# Nanobody variants against a SpoU-type methyltransferase

The target was a bacterial tRNA/rRNA methyltransferase SpoU type domain-containing protein.

Target sequence: MKKYVILHNIRSRHNVGAIFRTCDGAGVSKIFLTGYTPAPIDRFGRVVGEIKKTSLGASEMVEWEQTDDARSIIRLLQDKGAIVVAVEQAPNSISLYDFDEPKNIAYVFGNEITGVESEVLAECDGIIEIPMAGQKESLNVSSTVAIVLFQKPA

Starting nanobody, numbered sequentially along the chain: EVQLLESGGGLVQPGGSLRLSCAASGFTFNNYSMSWVRQAPGKGPEWVSGIFRGVDNTYYAASVKGRFTISRDNSKNTLYLQMNSLRAEDTAVYYCARLKNLFLSGIGEPRGQGTLVTVSS

Predicted structure:
Amino acid sequence: MKKYVILHNIRSRHNVGAIFRTCDGAGVSKIFLTGYTPAPIDRFGRVVGEIKKTSLGASEMVEWEQTDDARSIIRLLQDKGAIVVAVEQAPNSISLYDFDEPKNIAYVFGNEITGVESEVLAECDGIIEIPMAGQKESLNVSSTVAIVLFQKPA
Amino acid sequence: EVQLLESGGGLVQPGGSLRLSCAASGFTFNNYSMSWVRQAPGKGPEWVSGIFRGVDNTYYAASVKGRFTISRDNSKNTLYLQMNSLRAEDTAVYYCARLKNLFLSGIGEPRGQGTLVTVSS
Repeated sequence: MKKYVILHNIRSRHNVGAIFRTCDGAGVSKIFLTGYTPAPIDRFGRVVGEIKKTSLGASEMVEWEQTDDARSIIRLLQDKGAIVVAVEQAPNSISLYDFDEPKNIAYVFGNEITGVESEVLAECDGIIEIPMAGQKESLNVSSTVAIVLFQKPA
Repeated sequence: EVQLLESGGGLVQPGGSLRLSCAASGFTFNNYSMSWVRQAPGKGPEWVSGIFRGVDNTYYAASVKGRFTISRDNSKNTLYLQMNSLRAEDTAVYYCARLKNLFLSGIGEPRGQGTLVTVSS
């Protein structure tokens, strides 16, 4: 049983830190930081303090890797037997509550405003959404990650 | 060279059962997610059920959940649909499809000729 998280083009260091904390709590095996998602260590090897602070140190406990190309990571995980699904409000999505989580799974989360672009969605095995009852069309990405990763009791 | 051949359709009374088969060739079957799609006369295609590549996780349209079961036998390159408790509204031509993304809520592109299922008294 392995879970992976791909954070594609997340802008906010605060959101990245919160997601690391959630991923540690959910037992995520590895976080992939793709596109322009900030990493816990900058290119000069310096700790990004906001990410360390908001993750409450989880950025040092959960394995992570940074790369520009989300599609290459998706294909790599698929080749290793993972099912890769994007979390997105889309016409072709299914409800999280109809989703039977595979034992080897990767979740793709996208930009806070623009979501996951069509080229990345097309590489995934599927798209799931969290049904929304209110007037807001989406949740903060860190909240979305928590709901998805804790869809089943620990 | 991808070929999908559906079979097992026929005429059945309401409440009856049928098992559809889809023989696949021309590709590495286990590496692809597969689905069943149906098209009733005069209507657009409707996604029925899907199964992920390489795993046993299965998904169903609400209209068939609890009555239909999708399965695959990778040693025989064959996809199955067991249809129980059939209803008149299940009457359609059934197609199997190979999909990259399983949850195109409508429709993957059917690849075979289809097999007709008619449910009537």

Every structure here, and every gain, loss or lack of change, was estimated by computation rather than measured.

## F29I, Y59L and F103Q

In the starting nanobody, Y59 in CDR2 touched target F99 and hydrogen-bonded to the D100 backbone, while F103 in CDR3 rested on target I94 and G126. F29 in CDR1 had no stable contact.

This variant was a far better predicted binder and became the baseline. Q103 hydrogen-bonded to the target backbone at N92 and I127, L59 lay against target I94 and F99, and framework W47 also reached I94. I29 stayed out of contact. Glutamine's amide probably satisfied backbone groups that a phenyl ring could not, though no mutation can be credited alone.

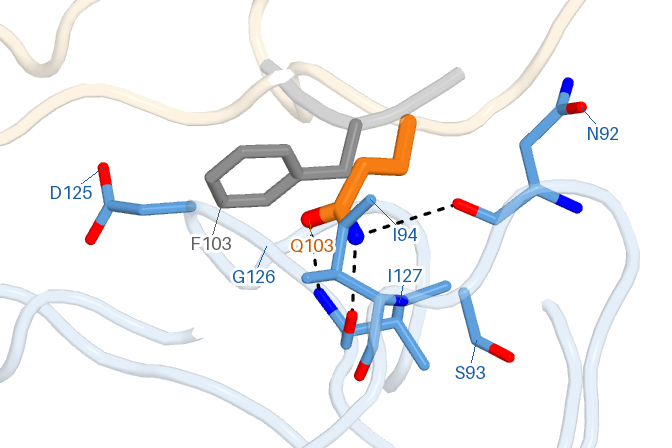
F103Q, with the old side chain gray, the new one orange, and target residues including N92, I94 and I127 blue. Here and below, any dashes link polar atoms that lie close in one sampled model; the description keeps to bonds found in a majority of the models.

## L99A

Binder L99 in CDR3 made no lasting contact with the target. With alanine there, predicted binding was improved, and the mutation was kept. A99 made no contact either, so the contacts did not explain the gain.

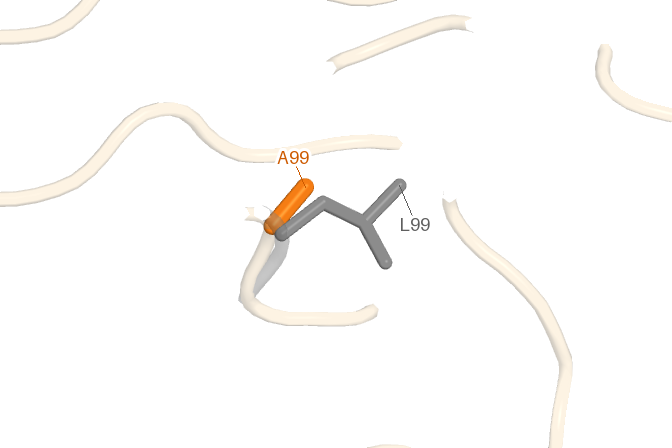
L99A, with no target residue near enough to draw.

## S33R and L104Y

S33 in CDR1 grazed target D125, and L104 in CDR3 sat against target L121, A122 and I127. The modelled interaction got much weaker, so the baseline stood. Y104 lost that hydrophobic patch, perhaps being too bulky for it, while R33 only brushed D125 and its neighbours.

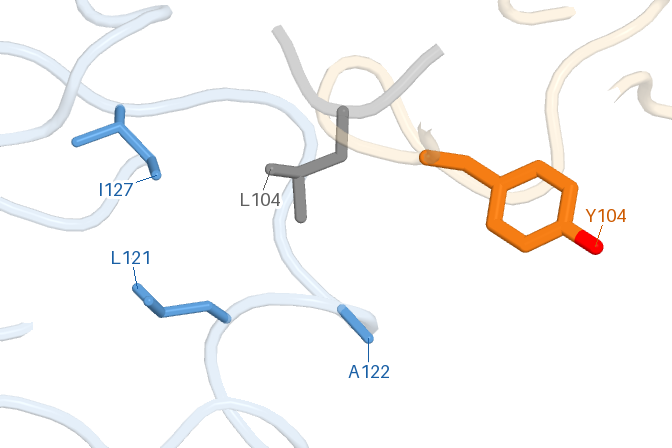
L104Y beside target L121, A122 and I127.

## R53Y, K100H and N101D

R53 in CDR2 formed a salt bridge with target D125. In CDR3, K100 formed another with target E123, and N101 hydrogen-bonded to the target backbone at L121 and C124.

Predicted binding was sharply reduced, and the variant was dropped. It could not be placed reliably, so its contacts were unknown. Removing two positive charges and adding a negative one plausibly suited this acidic surface badly.

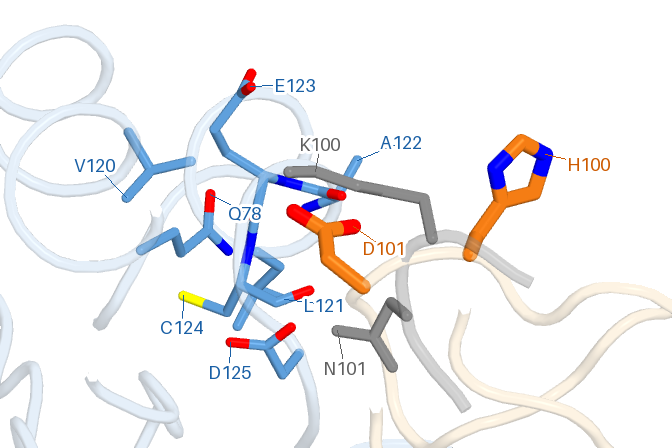
N101D and K100H, overlaid on the baseline's pose, near target Q78, L121, E123, C124 and D125.

## V55W

V55 in CDR2 touched I83 on a target strand. Tryptophan alone made a much poorer predicted binder, and valine stayed. W55 reached target I83 and P102, but binder N57 lost its contact with P102 and a hydrogen bond to target D100, and L59 came off target F99. The large ring seemingly displaced its neighbours.

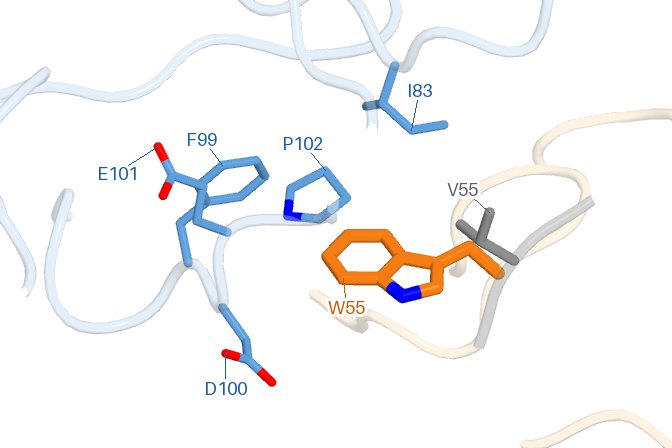
V55W with target I83, F99, D100 and P102.

## N101Q, Q103M and L104F

N101 bonded to the target backbone at L121 and C124, Q103 did so at I127, and L104 covered the nearby hydrophobic patch. Predicted binding was reduced, and none of the mutations was kept.

Q101 preserved its backbone bonds, but M103 merely touched target S93 and I94, F104 lost steady contact, and binder K100 lost its salt bridge. Methionine's lack of an amide and a poorly fitting ring were likely contributors.

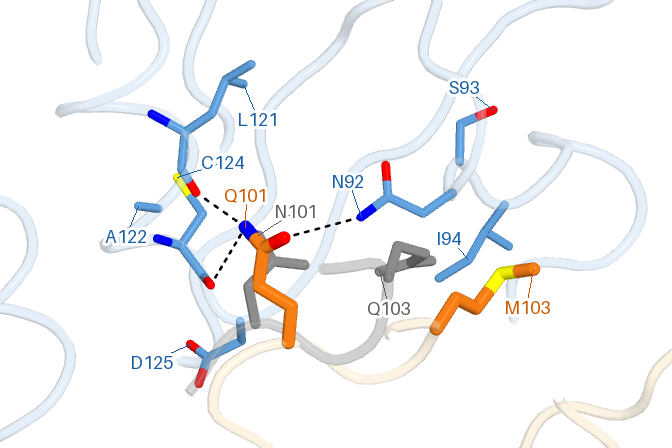
N101Q and Q103M among target N92, S93, I94, L121 and C124.

## S33N and I107E

S33 only just reached target D125, and I107 in CDR3 had no stable partner. The modelled interaction got stronger, and both mutations entered the baseline. N33 hydrogen-bonded to D125, while E107 remained out of contact. Asparagine's extra reach was a plausible cause, although the two mutations were not tested separately.

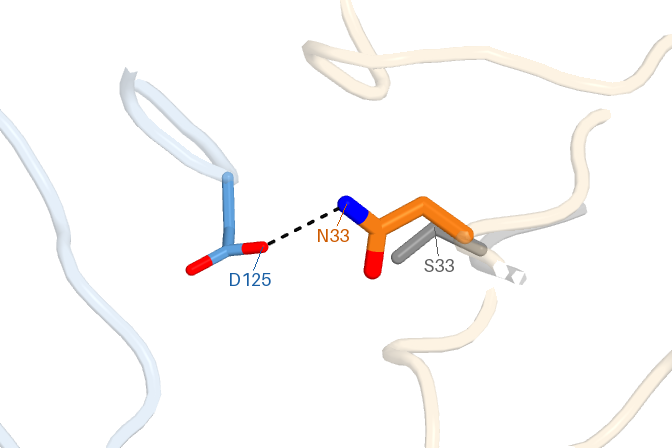
S33N next to target D125.

## F52L, L59Y and Q103F

F52 in CDR2 spanned target I83, F99, P102 and D125. L59 touched target I94 and F99, and Q103 bonded to the target backbone at N92 and I127.

The result was a far poorer predicted binder and was set aside. L52 retained only I83, and F103 made no hydrogen bonds. Y59 regained its bond to the target D100 backbone, which apparently could not offset those losses.

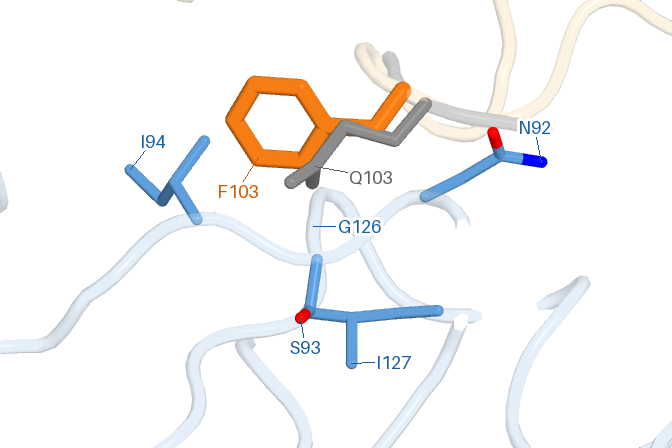
Q103F with target N92, I94, G126 and I127.

## N33R and L102F

Both binder residues hydrogen-bonded to target D125, with L102 in CDR3 pairing backbone to backbone. Predicted binding was greatly reduced, leaving the baseline in place.

R33 gained a salt bridge to D125, but F102 lost the backbone pairing, and K100 lost its bond to target Q78. Either larger side chain may have pushed CDR3 out of position.

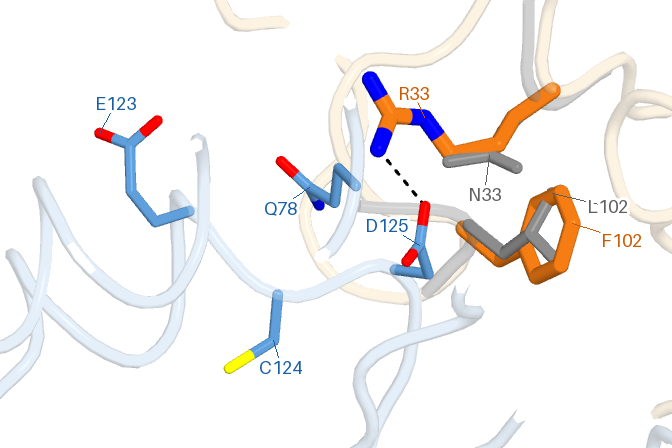
N33R and L102F near target Q78, E123, C124 and D125.

## N101H

N101 bonded to the backbone of target L121 and C124 and touched A122. Predicted binding was essentially unchanged, so asparagine was retained. H101 gave up both bonds but lay along target C124 to I127, while K100 gained a bond to the target E123 backbone. The new contacts may have balanced the lost ones.

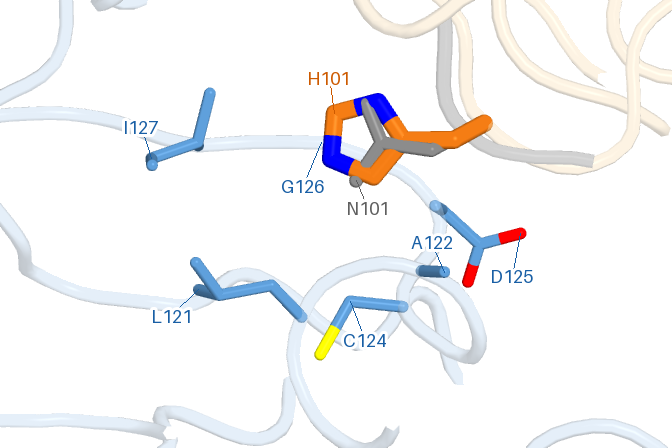
N101H beside target L121, A122 and C124 to I127.

## N101Q, Q103F and L104S

N101 and Q103 both bonded to the target backbone, and L104 rested on target L121, A122 and I127. The modelled interaction became far weaker, and the variant was discarded.

Q101 again kept its backbone bonds, so suspicion fell on the other mutations. F103 packed without hydrogen bonding, and the small, polar S104 left the hydrophobic patch.

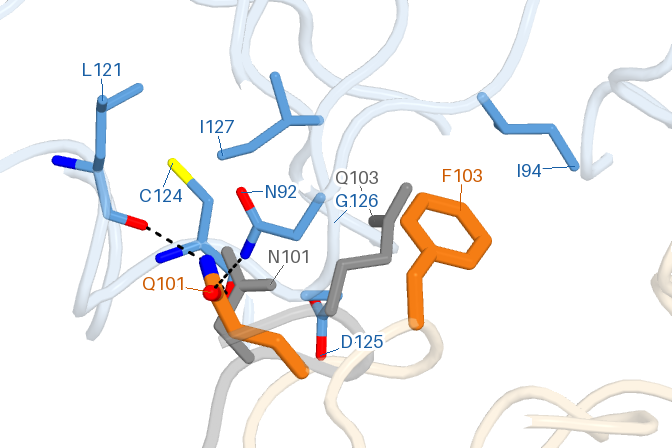
N101Q and Q103F with target N92, I94, L121, C124 and I127.

## R53N and N57Y

Besides its salt bridge to target D125, R53 bonded to the target backbone at Q78 and A82. N57 in CDR2 bonded to target loop residues D100 and E101.

This pair gave a much poorer predicted binder and was not adopted. N53 had no stable contact, whereas Y57 packed broadly and kept a bond to the D100 backbone. Losing arginine's reach and charge was probably the larger cost.

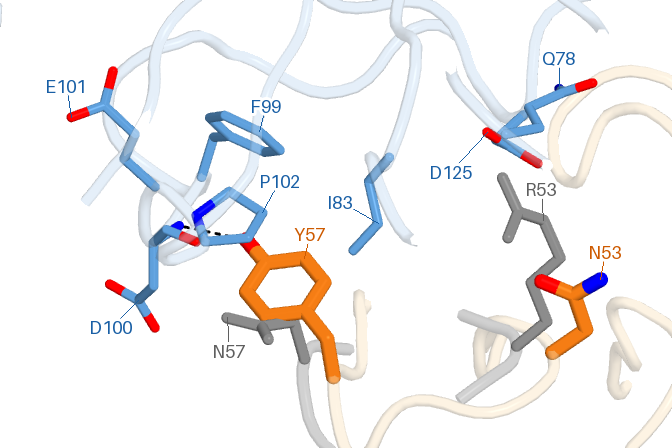
N57Y and R53N near target Q78, I83, D100, P102 and D125.

## T58R and K100H

T58 in CDR2 skimmed target D100, while K100 bonded to target Q78 and paired with E123. The modelled interaction stayed about as strong, and the baseline was kept. R58 found no steady partner, and H100 lay against E123 and bonded to its backbone. The lysine's salt bridge therefore looked replaceable.

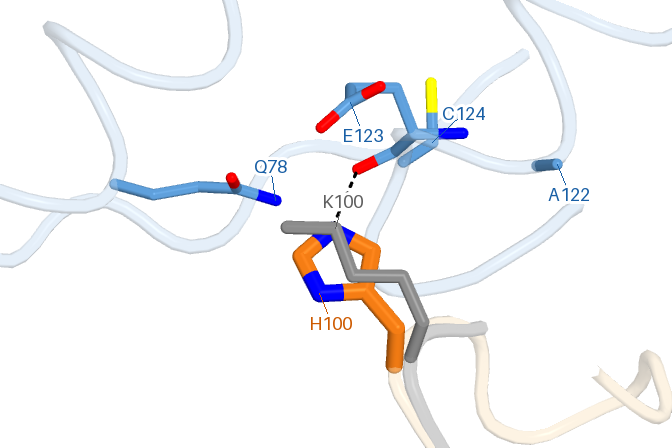
K100H beside target Q78, A122, E123 and C124.

## V55T, K100F and Q103F

V55 touched target I83, K100 engaged target Q78 and E123, and Q103 bonded to target N92 and I127. Predicted binding was reduced by a wide margin, and nothing was carried forward.

T55 still touched I83, but both phenylalanines offered only packing where there had been polar bonds. This fitted the other Q103F variants, without isolating that mutation.

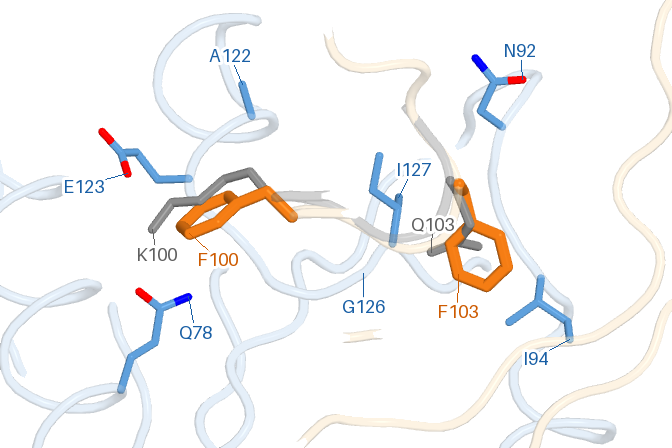
Q103F and K100F among target Q78, N92, I94, E123 and I127.

## R53A, Q103R and L104I

R53 held target Q78, A82 and D125, Q103 bonded to target N92 and I127, and L104 covered the hydrophobic patch. The variant was a far poorer predicted binder and was dropped. No dependable binding arrangement emerged, so blaming the loss of two polar anchors was only an inference.

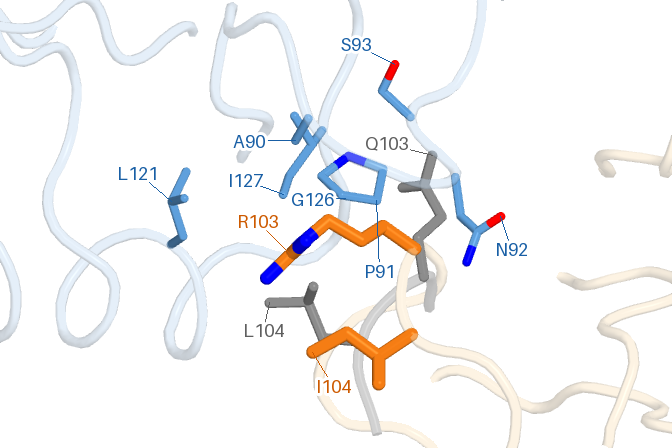
Q103R and L104I with target N92, L121, G126 and I127.

## N57K

N57 hydrogen-bonded to target D100 and to the backbone of D100 and E101. Lysine left predicted binding about the same and was not adopted. K57 still touched target D100 and P102, and its new salt bridge with D100 probably compensated for the lost hydrogen bonds.

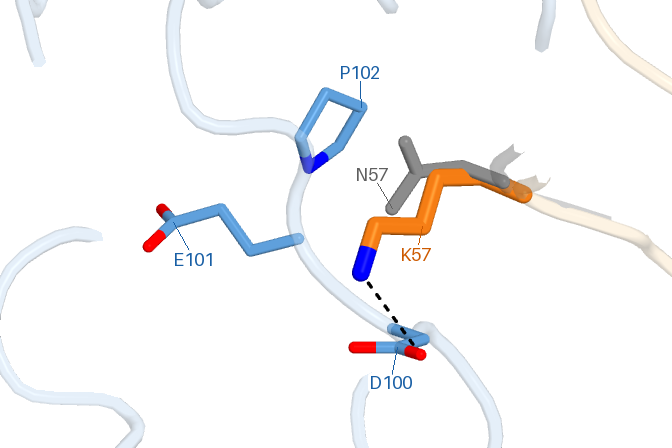
N57K beside target D100, E101 and P102.

## The resulting design and the target's preferences

The best design carried F29I, S33N, Y59L, L99A, F103Q and I107E, and was a far better predicted binder than the start.

Final sequence: EVQLLESGGGLVQPGGSLRLSCAASGFTINNYNMSWVRQAPGKGPEWVSGIFRGVDNTLYAASVKGRFTISRDNSKNTLYLQMNSLRAEDTAVYYCARAKNLQLSGEGEPRGQGTLVTVSS

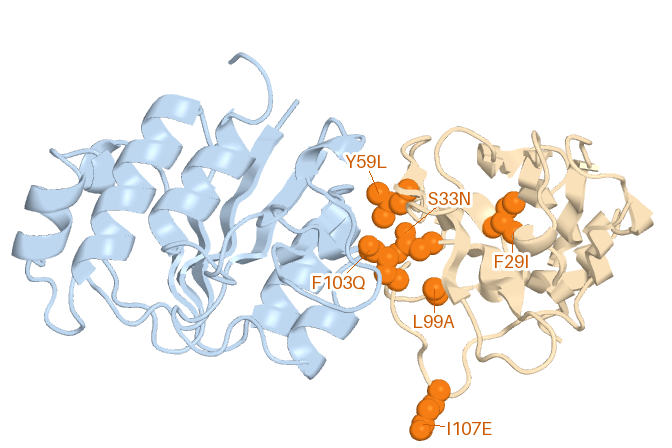
The final complex, with the target pale blue, the binder pale orange and side chains that differ from the start as orange spheres.

The predictions favored a binder that surrounded target D125 with polar partners: arginine at 53, asparagine at 33 and the backbone of L102. They also favored glutamine at 103, whose amide could bond to the target backbone at N92 and I127.

Hydrophobic contacts appeared to depend on size. The preferred set was an aromatic F52 and a compact V55 on target I83, L59 and W47 around target I94, and L104 on target L121, A122 and I127. Binder positions 57, 100 and 101 were more forgiving, accepting lysine, histidine and histidine respectively with little change.

The predictions argued most directly against tryptophan at 55. They also disfavored variants that replaced F52, R53, L102, Q103 or L104, or put arginine at 33, though those mutations were only ever tried in combinations.